Reading a minibinder interface on a DUF6036 protein

The surface this binder covers is a mostly helical face of a DUF6036 domain-containing protein, where nonpolar side chains lie among charged ones. The binder is a helical miniprotein of 82 residues. Nothing here is measured: all structures and effects on binding are computed predictions.

Target sequence: MRVELALDDIRELLNELYSRLEAEGIQETISLVGGAAMALSGMERRVTIDIDGSYSSVLAIEKIVQQIADERGLPRDWLNSSATAFIAAGASWRPITVGSKYRLELASPQTLLAMKLSSSRERDMEDLSFLIERLEIAEDLYGDDDVAYSPLARQDAEIVAAQAIKHARKNFR

Starting binder: MSEKEKKIKKLEKELDKFIKELMKILKEPKITKAMMKKVKKKVNKLLDLIDEAGKLPTKLHYKIIILYSLLLKVNEKYKKQQ

Structure prediction before any mutation:
Amino acid sequence: MRVELALDDIRELLNELYSRLEAEGIQETISLVGGAAMALSGMERRVTIDIDGSYSSVLAIEKIVQQIADERGLPRDWLNSSATAFIAAGASWRPITVGSKYRLELASPQTLLAMKLSSSRERDMEDLSFLIERLEIAEDLYGDDDVAYSPLARQDAEIVAAQAIKHARKNFR
Amino acid sequence: MSEKEKKIKKLEKELDKFIKELMKILKEPKITKAMMKKVKKKVNKLLDLIDEAGKLPTKLHYKIIILYSLLLKVNEKYKKQQ
């Protein structure tokens, strides 16, 4: 049975990871998506079974992840990069500090929403409601700059919107 | 401002307004038949505005997706109450 990670667990594990990376002289930016990115973006009661990241120093990070897992009785993949292939090509990122570390970044609400809507298996209405609220906040702060979206992200959104319009015509007349 | 830009801004304002209305409806203890009738009328108005606006900026595609997700939630809650 996999352990669920709450926001405090996520923060503590990432702080420990960066402490060990710093001790080994490794400078790495970890880019988070999925449930951990949701929790760190302010969805404080969101739990997740793992932390989905993207990073280049895979072997070094995986070794430390496994060491921490063995010490704490966690799955050896509590941080992993299996979601990397599904990150939208036009993903945008927001830097965040966890404790004293600043080399962490989160997928923007727009990126998280695009990933969730592009995946037919993402279903969490709480996630959707949260991202809708955050998109409105981001819009107030950053405006409607179309240059923030890649051509691929624009294509995905256009396709999904067209299906939504088609369904609305059929079912909500 | 061009005619197209005016239609896009009108559509965006209507999308934002309807999204907020749907969120309020979801918070109601009961979704009534009268509420659903008004929702369907606003969907039809919105669809007309979408047709008039033509090609949309990506921000509006996301707002349409968000609105549609809310419509599904409202409809499911209404059906469960019946």
């Amino acid at each position: 049975m996999r352990v669920e990670l709450a926001l405090d667990d996520i923060r503590e594990l990432l702080n420990e990871l960066y402490s060990r990376l710093e001790a080994e002289g490794i400078q790495e930016t970890i880019s988070l998506v999925g449930g951990a990115a949701m929790a760190l973006s302010g969805m404080e009661r969101r739990v997740t079974i793992d932390i989905d990241g993207s990073y280049s120093s895979v072997l070094a990070i995986e070794k430390i992840v496994q060491q921490i897992a063995d010490e704490r009785g966690l799955p050896r993949d509590w941080l992993n990069s299996s979601a990397t292939a599904f990150i939208a090509a036009g993903a945008s990122w927001r830097p965040i500090t966890v404790g004293s570390k600043y080399r962490l970044e989160l997928a923007s609400p727009q990126t998280l929403l695009a990933m969730k809507l592009s995946s037919s298996r993402e279903r969490d209405m709480e996630d959707l409601s949260f991202l809708i609220e955050r998109l409105e906040i981001a819009e107030d702060l950053y405006g409607d700059d179309d240059v923030a979206y890649s051509p691929l992200a624009r294509q995905d959104a256009e396709i999904v919107a067209a299906q939504a319009i088609k369904h609305a015509r059929k079912n909500f007349r | 401002m061009s005619e197209k830009e005016k239609k896009i801004k009108k559509l965006e304002k209507e999308l934002d307004k309807f999204i907020k209305e749907l969120m309020k409806i979801l918070k109601e203890p009961k979704i009534t038949k009268a509420m659903m009738k008004k929702v369907k009328k606003k969907v039809n108005k919105l669809l007309d505005l979408i047709d008039e606006a033509g090609k949309l900026p990506t921000k509006l595609h996301y707002k349409i997706i968000i609105l549609y997700s809310l419509l599904l939630k409202v409809n499911e809650k209404y059906k469960k109450q019946q």

At the start, the binder's third helix lies across target residues including L113, L117, I132 and the stretch from A157 to A168. Its second helix meets the target's I165, R169, F172 and R173. Each trial makes one or more replacements in the binder and is compared with the reference, the best design so far.

What does Y68K, in the third helix, do?

Result: The variant underperforms in silico. Y68 rests against the target's A164, H167 and A168 and hydrogen-bonds to H167. With lysine, the model finds no reliable placement for the binder. A flexible, charged chain is probably a poor substitute for a ring on this shallow patch.

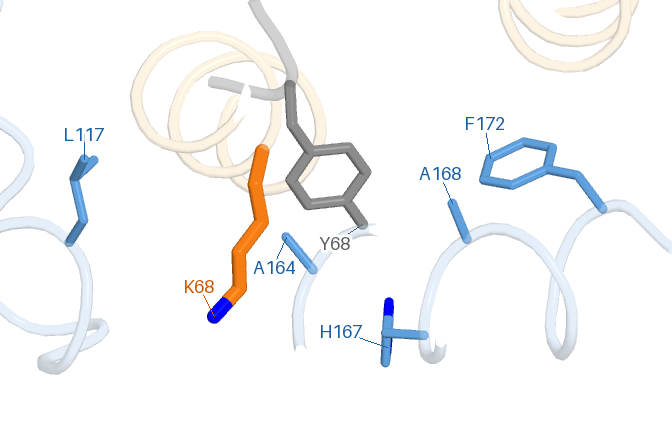
Y68K beside target A164, H167 and A168, with the old side chain gray, the new one orange and target residues blue. In every panel, a dashed line is a polar contact in that particular model; the text goes by what most predictions agree on, which may be fewer bonds.

How does I50T+I65Q, in the second and third helices, compare?

Result: The model sees little difference. T50 nearly loses the contact that isoleucine makes with the target's I165. Q65 gives up packing against target L117 and A161, keeps V160, and hydrogen-bonds to the backbone of A157. New polar contacts may offset the lost packing. The reference stays.

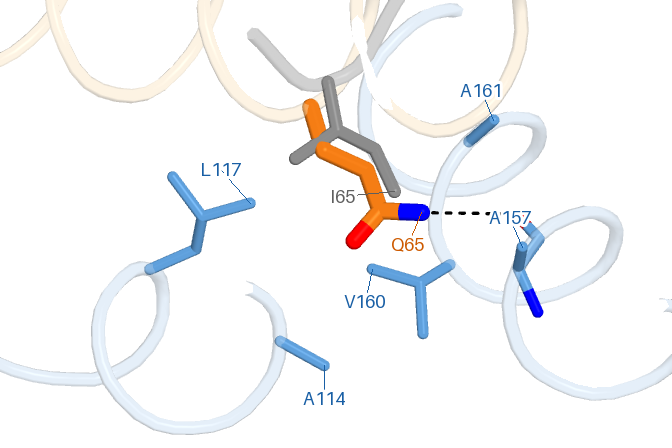
I65Q with target L117, A157, V160 and A161.

What about K40R+L71D, also in the second and third helices?

Result: This design is less likely to bind, by the model. Both original residues lean on the target's F172, and the variant has no dependable pose. Arginine resembles lysine, so the charged aspartate beside an aromatic ring is the likelier culprit, but neither replacement is tested alone.

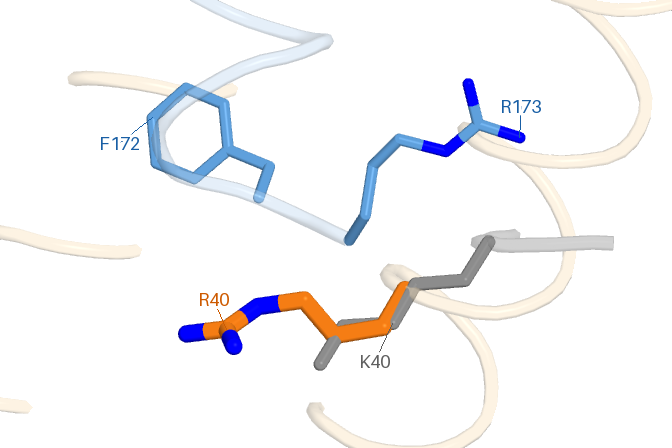
K40R near target F172 and R173.

Does S69F, in the third helix, change the prediction?

Result: It performs about as well as the reference in silico. The serine only grazes target L117 and L128, whereas phenylalanine lies against both and reaches R123 and M125. The binder's L47 meanwhile loses target A168. The extra packing brings no clear gain and is not kept.

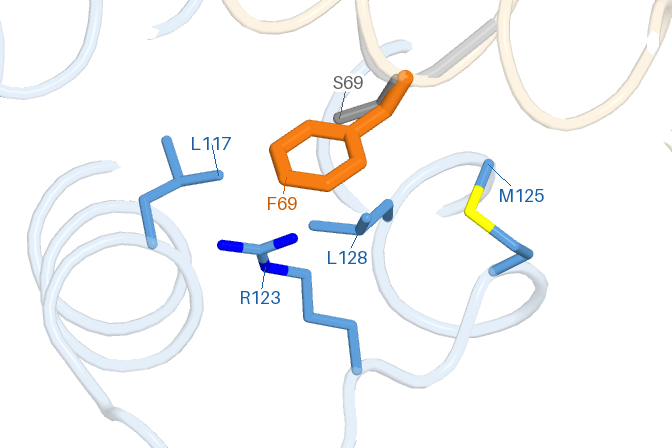
S69F among target L117, R123, M125 and L128.

What follows from I64V+Y68H, both in the third helix?

Result: Predicted binding is essentially unchanged. Valine retains isoleucine's contacts with target A161 and I165. Histidine loses A168 but preserves the packing against A164 and H167 and the hydrogen bond to H167. A compact polar ring seems able to do much of tyrosine's job. The reference stays.

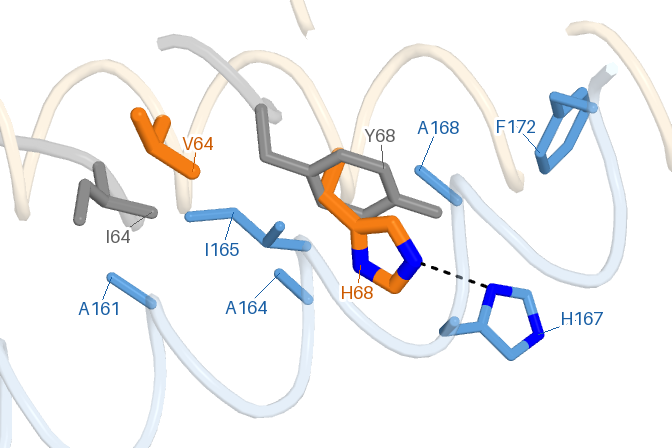
I64V+Y68H with target A161, A164, I165, H167 and A168.

And Y68W, with a larger ring at that position?

Result: Tryptophan underperforms in silico. Tyrosine's fit against target A164, H167 and A168 gives way to an uncertain pose. Taken with the lysine and histidine variants, this suggests that the site suits a single ring, and that being aromatic is not enough.

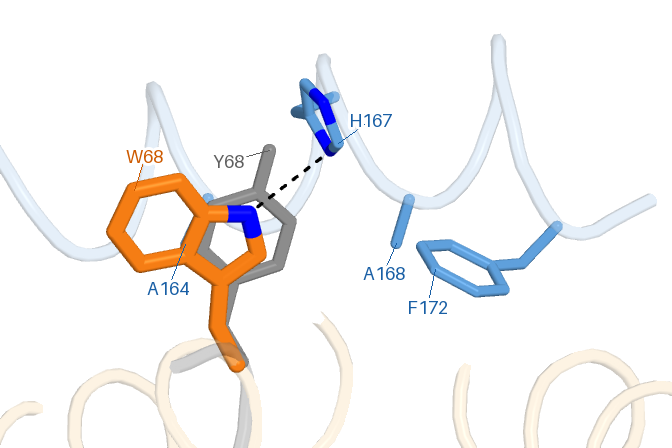
Y68W beside target A164, H167, A168 and F172.

How does Y62K+L72A, in the third helix, fare?

Result: By the model, binding becomes less likely. In the reference, Y62 sits against target L113, Y149 and A157, and L72 touches F172. The variant cannot be placed with confidence. Adding charge at one nonpolar contact and trimming another could each hurt, and this trial cannot separate them.

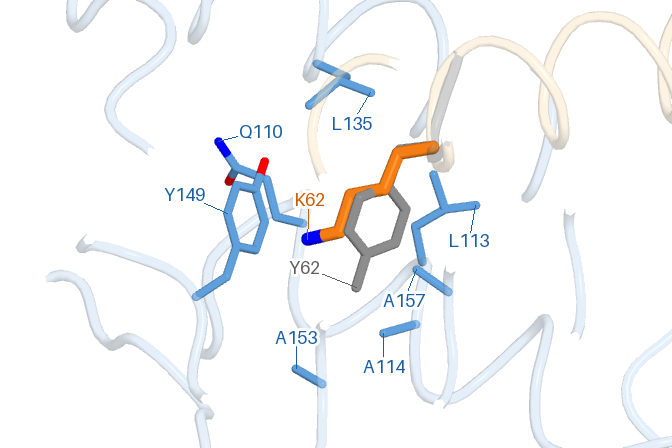
Y62K, laid onto the earlier design's pose, near target L113, Y149 and A157.

What happens with I66W, in the middle of the third helix?

Result: It outperforms the reference in silico by a wide margin. Isoleucine touches target L113 and I132, while tryptophan spreads along S129, I132, E133 and E136. Its broad ring can cover both a nonpolar side chain and the carbon stems of glutamates.

The pose also shifts. The binder's Y62 and I65 gain contact with target I132, and I65 reaches L128. The binder's K59 loses its salt bridge to target E139, but the binder's E12 no longer lies near that like charge. The gain may therefore reflect the new seating as well as the ring itself. I66W is carried forward.

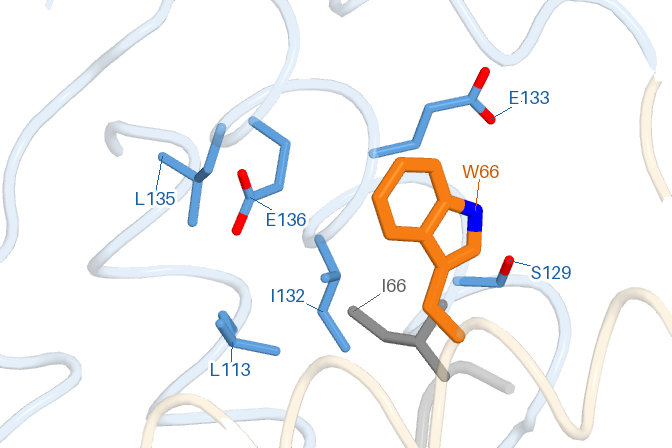
I66W with target L113, S129, I132, E133 and E136.

Does L47F, in the second helix, make a difference?

Result: The two designs are about level in silico. In the current pose, leucine touches target R169 and R173. Phenylalanine keeps R169 and trades R173 for I165 and A168, while the binder's L72 loses target F172. The contacts seem to be redistributed without net benefit, so leucine stays.

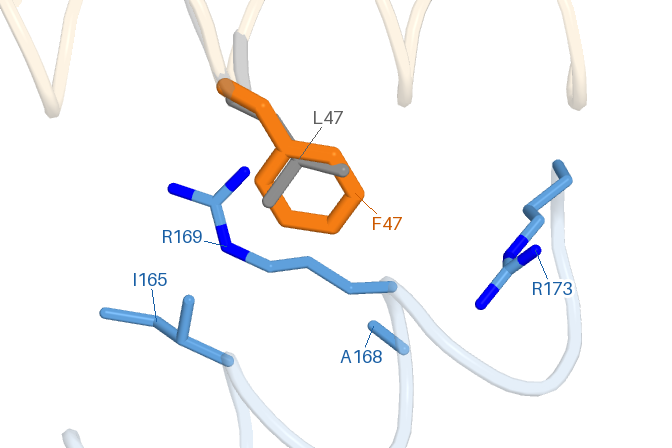
L47F among target I165, A168, R169 and R173.

What does K59F+Y62L, early in the third helix, do?

Result: The pair is more likely to bind, by the model. K59 now only brushes the target's Y149, whereas F59 settles against the loop residues L141 and Y142. L62 keeps tyrosine's contacts with target L113, I132 and Y149 and adds L141, giving up L117, A157 and a hydrogen bond to the backbone of A148. The binder's K63 also reaches L141 and hydrogen-bonds to Y142.

A nonpolar cluster around this loop plausibly outweighs the losses and a new approach of like charges, binder D16 and target E136. Neither replacement can take the credit alone, and both enter the reference.

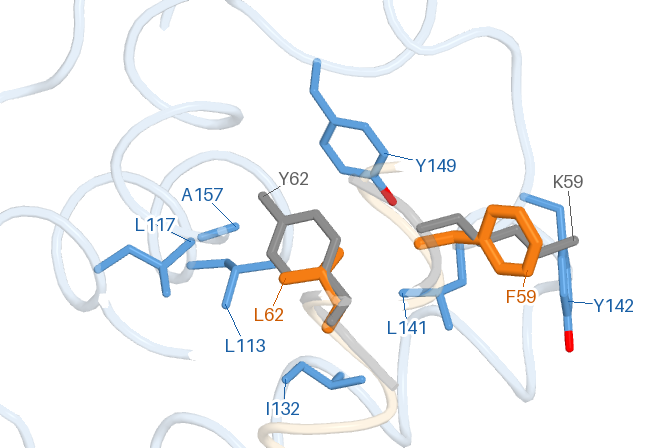
K59F+Y62L with target L113, I132, L141, Y142 and Y149.

How does W66V+Y68H, in the third helix, compare?

Result: It underperforms heavily in silico. Valine touches target L113 and I132 but leaves S129, E133 and E136. H68 hydrogen-bonds to target H167 while losing tyrosine's contacts with M125 and A168. The pose shifts, and the binder's F59 comes away from L141 and Y142. Since histidine was tolerated earlier, losing tryptophan is the likelier cause, though that tolerance was seen in a different pose.

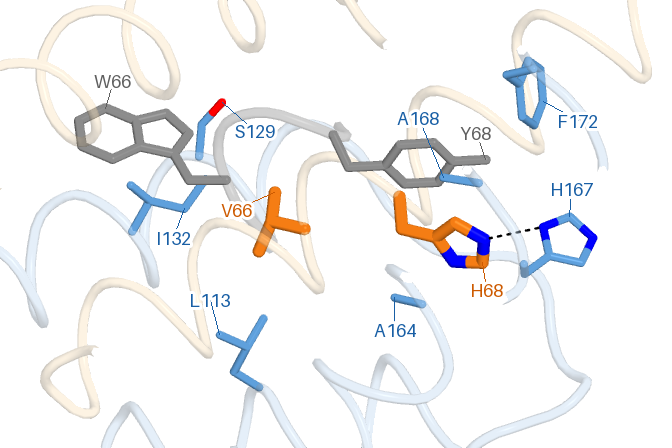
W66V+Y68H with target S129, I132, A164, H167 and A168.

What about I64V on its own?

Result: The prediction hardly moves. Isoleucine touches target I165, and valine touches both I165 and A161, while the binder's K63 loses Y142. Either branched nonpolar side chain appears adequate here, and the reference keeps isoleucine.

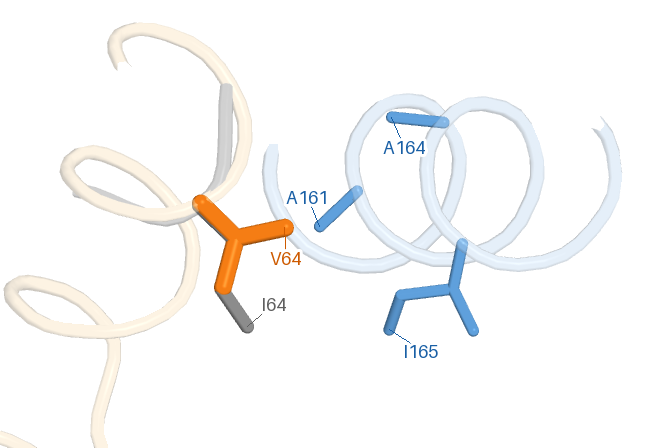
I64V beside target A161, A164 and I165.

What comes of N44L+S69I, in the second and third helices?

Result: This variant is much less likely to bind, by the model. Leucine touches target R173 just as asparagine does. S69, in the current pose, hydrogen-bonds to target S129 and the backbone of M125. Isoleucine still touches both residues but has no hydroxyl for those bonds, and the binder's I65 loses target L128.

The lost bonds are a plausible cause, although N44L may contribute. Phenylalanine was tolerated at 69 before the pose shifted, when serine made no such bonds.

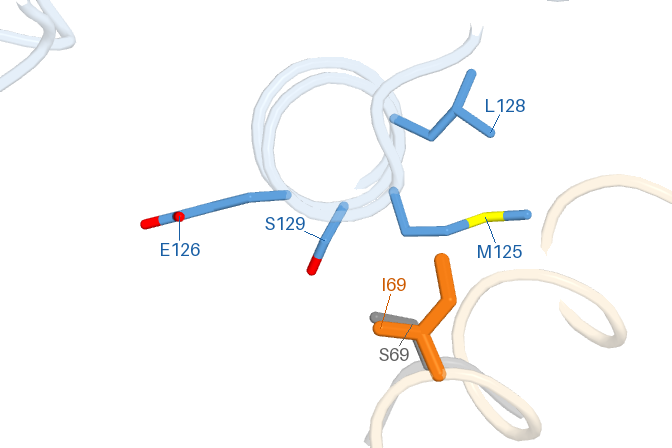
S69I with target M125, E126, L128 and S129.

How does L62K, in the third helix, fare?

Result: It underperforms by a large margin in silico. Leucine nestles among target L113, I132, L141 and Y149, whereas lysine makes only glancing contact with E139. The pose shifts, and the binder's F59 loses L141 and Y142. This pocket probably disfavors a buried charge, which also fits the earlier Y62K+L72A outcome.

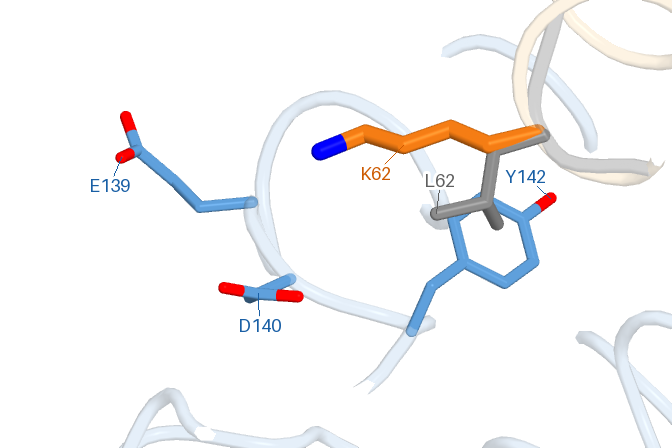
L62K, with the old binder laid onto the new pose, near target E139, D140 and Y142.

What does I8D, in the first helix, do?

Result: It outperforms the reference in silico. Neither isoleucine nor aspartate makes lasting contact with the target, so the contacts do not explain the gain. An indirect effect on the lysine-rich first helix is possible but unproven. I8D is carried forward.

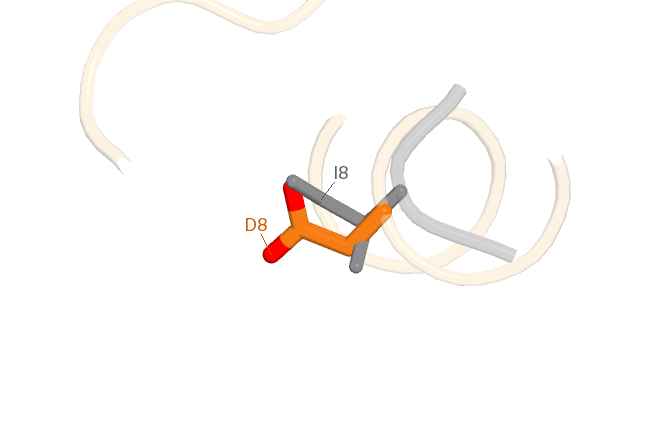
I8D, with no target residue close enough to be drawn.

And W66K, in the third helix?

Result: Lysine makes binding less likely, by the model. It keeps contact with target I132 and forms a salt bridge with E136, but loses tryptophan's contacts with S129 and E133. The binder's S69 also loses its hydrogen bond to S129. An exposed charge pair apparently cannot make up for the ring's broad coverage, so tryptophan stays.

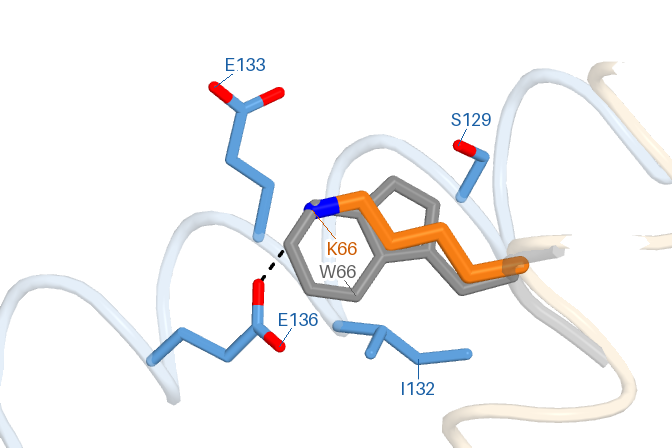
W66K with target S129, I132, E133 and E136.

The best design overall is I8D+K59F+Y62L+I66W. It far outperforms the starting binder in silico, and its interface is modelled with confidence.

Final binder: MSEKEKKDKKLEKELDKFIKELMKILKEPKITKAMMKKVKKKVNKLLDLIDEAGKLPTFLHLKIIWLYSLLLKVNEKYKKQQ

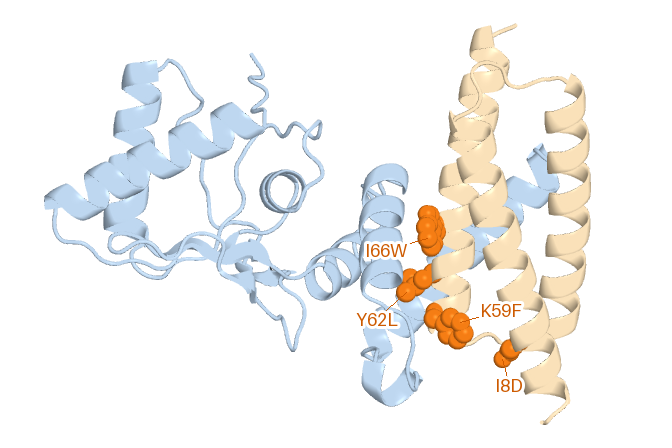
The final complex, with the target pale blue, the binder pale orange and side chains that differ from the start shown as orange spheres.

For this target, the predictions favor an interface carried mainly by the binder's third helix. Position 66 does best with tryptophan lying along target S129, I132, E133 and E136. Leucine at 62 fills the pocket of target L113, I132, L141 and Y149, paired with phenylalanine at 59 against L141 and Y142. Position 68 suits a single ring, such as tyrosine, beside target H167. In the final pose, position 69 appears to want a small hydrogen-bonding side chain facing target M125 and S129. Aspartate at 8 is favored for reasons that remain unclear.

Around this core, the binder's I65 covers a nonpolar patch that includes target V160, its K40, V43 and L71 meet target F172, and its D51 pairs with target R169. Positions 47 and 64 tolerate the nonpolar alternatives tried. The predictions argue against lysine at 62, 66 or 68 and against tryptophan at 68. Less certainly, because these were tried only in combination, they also argue against valine at 66, isoleucine at 69 and aspartate at 71.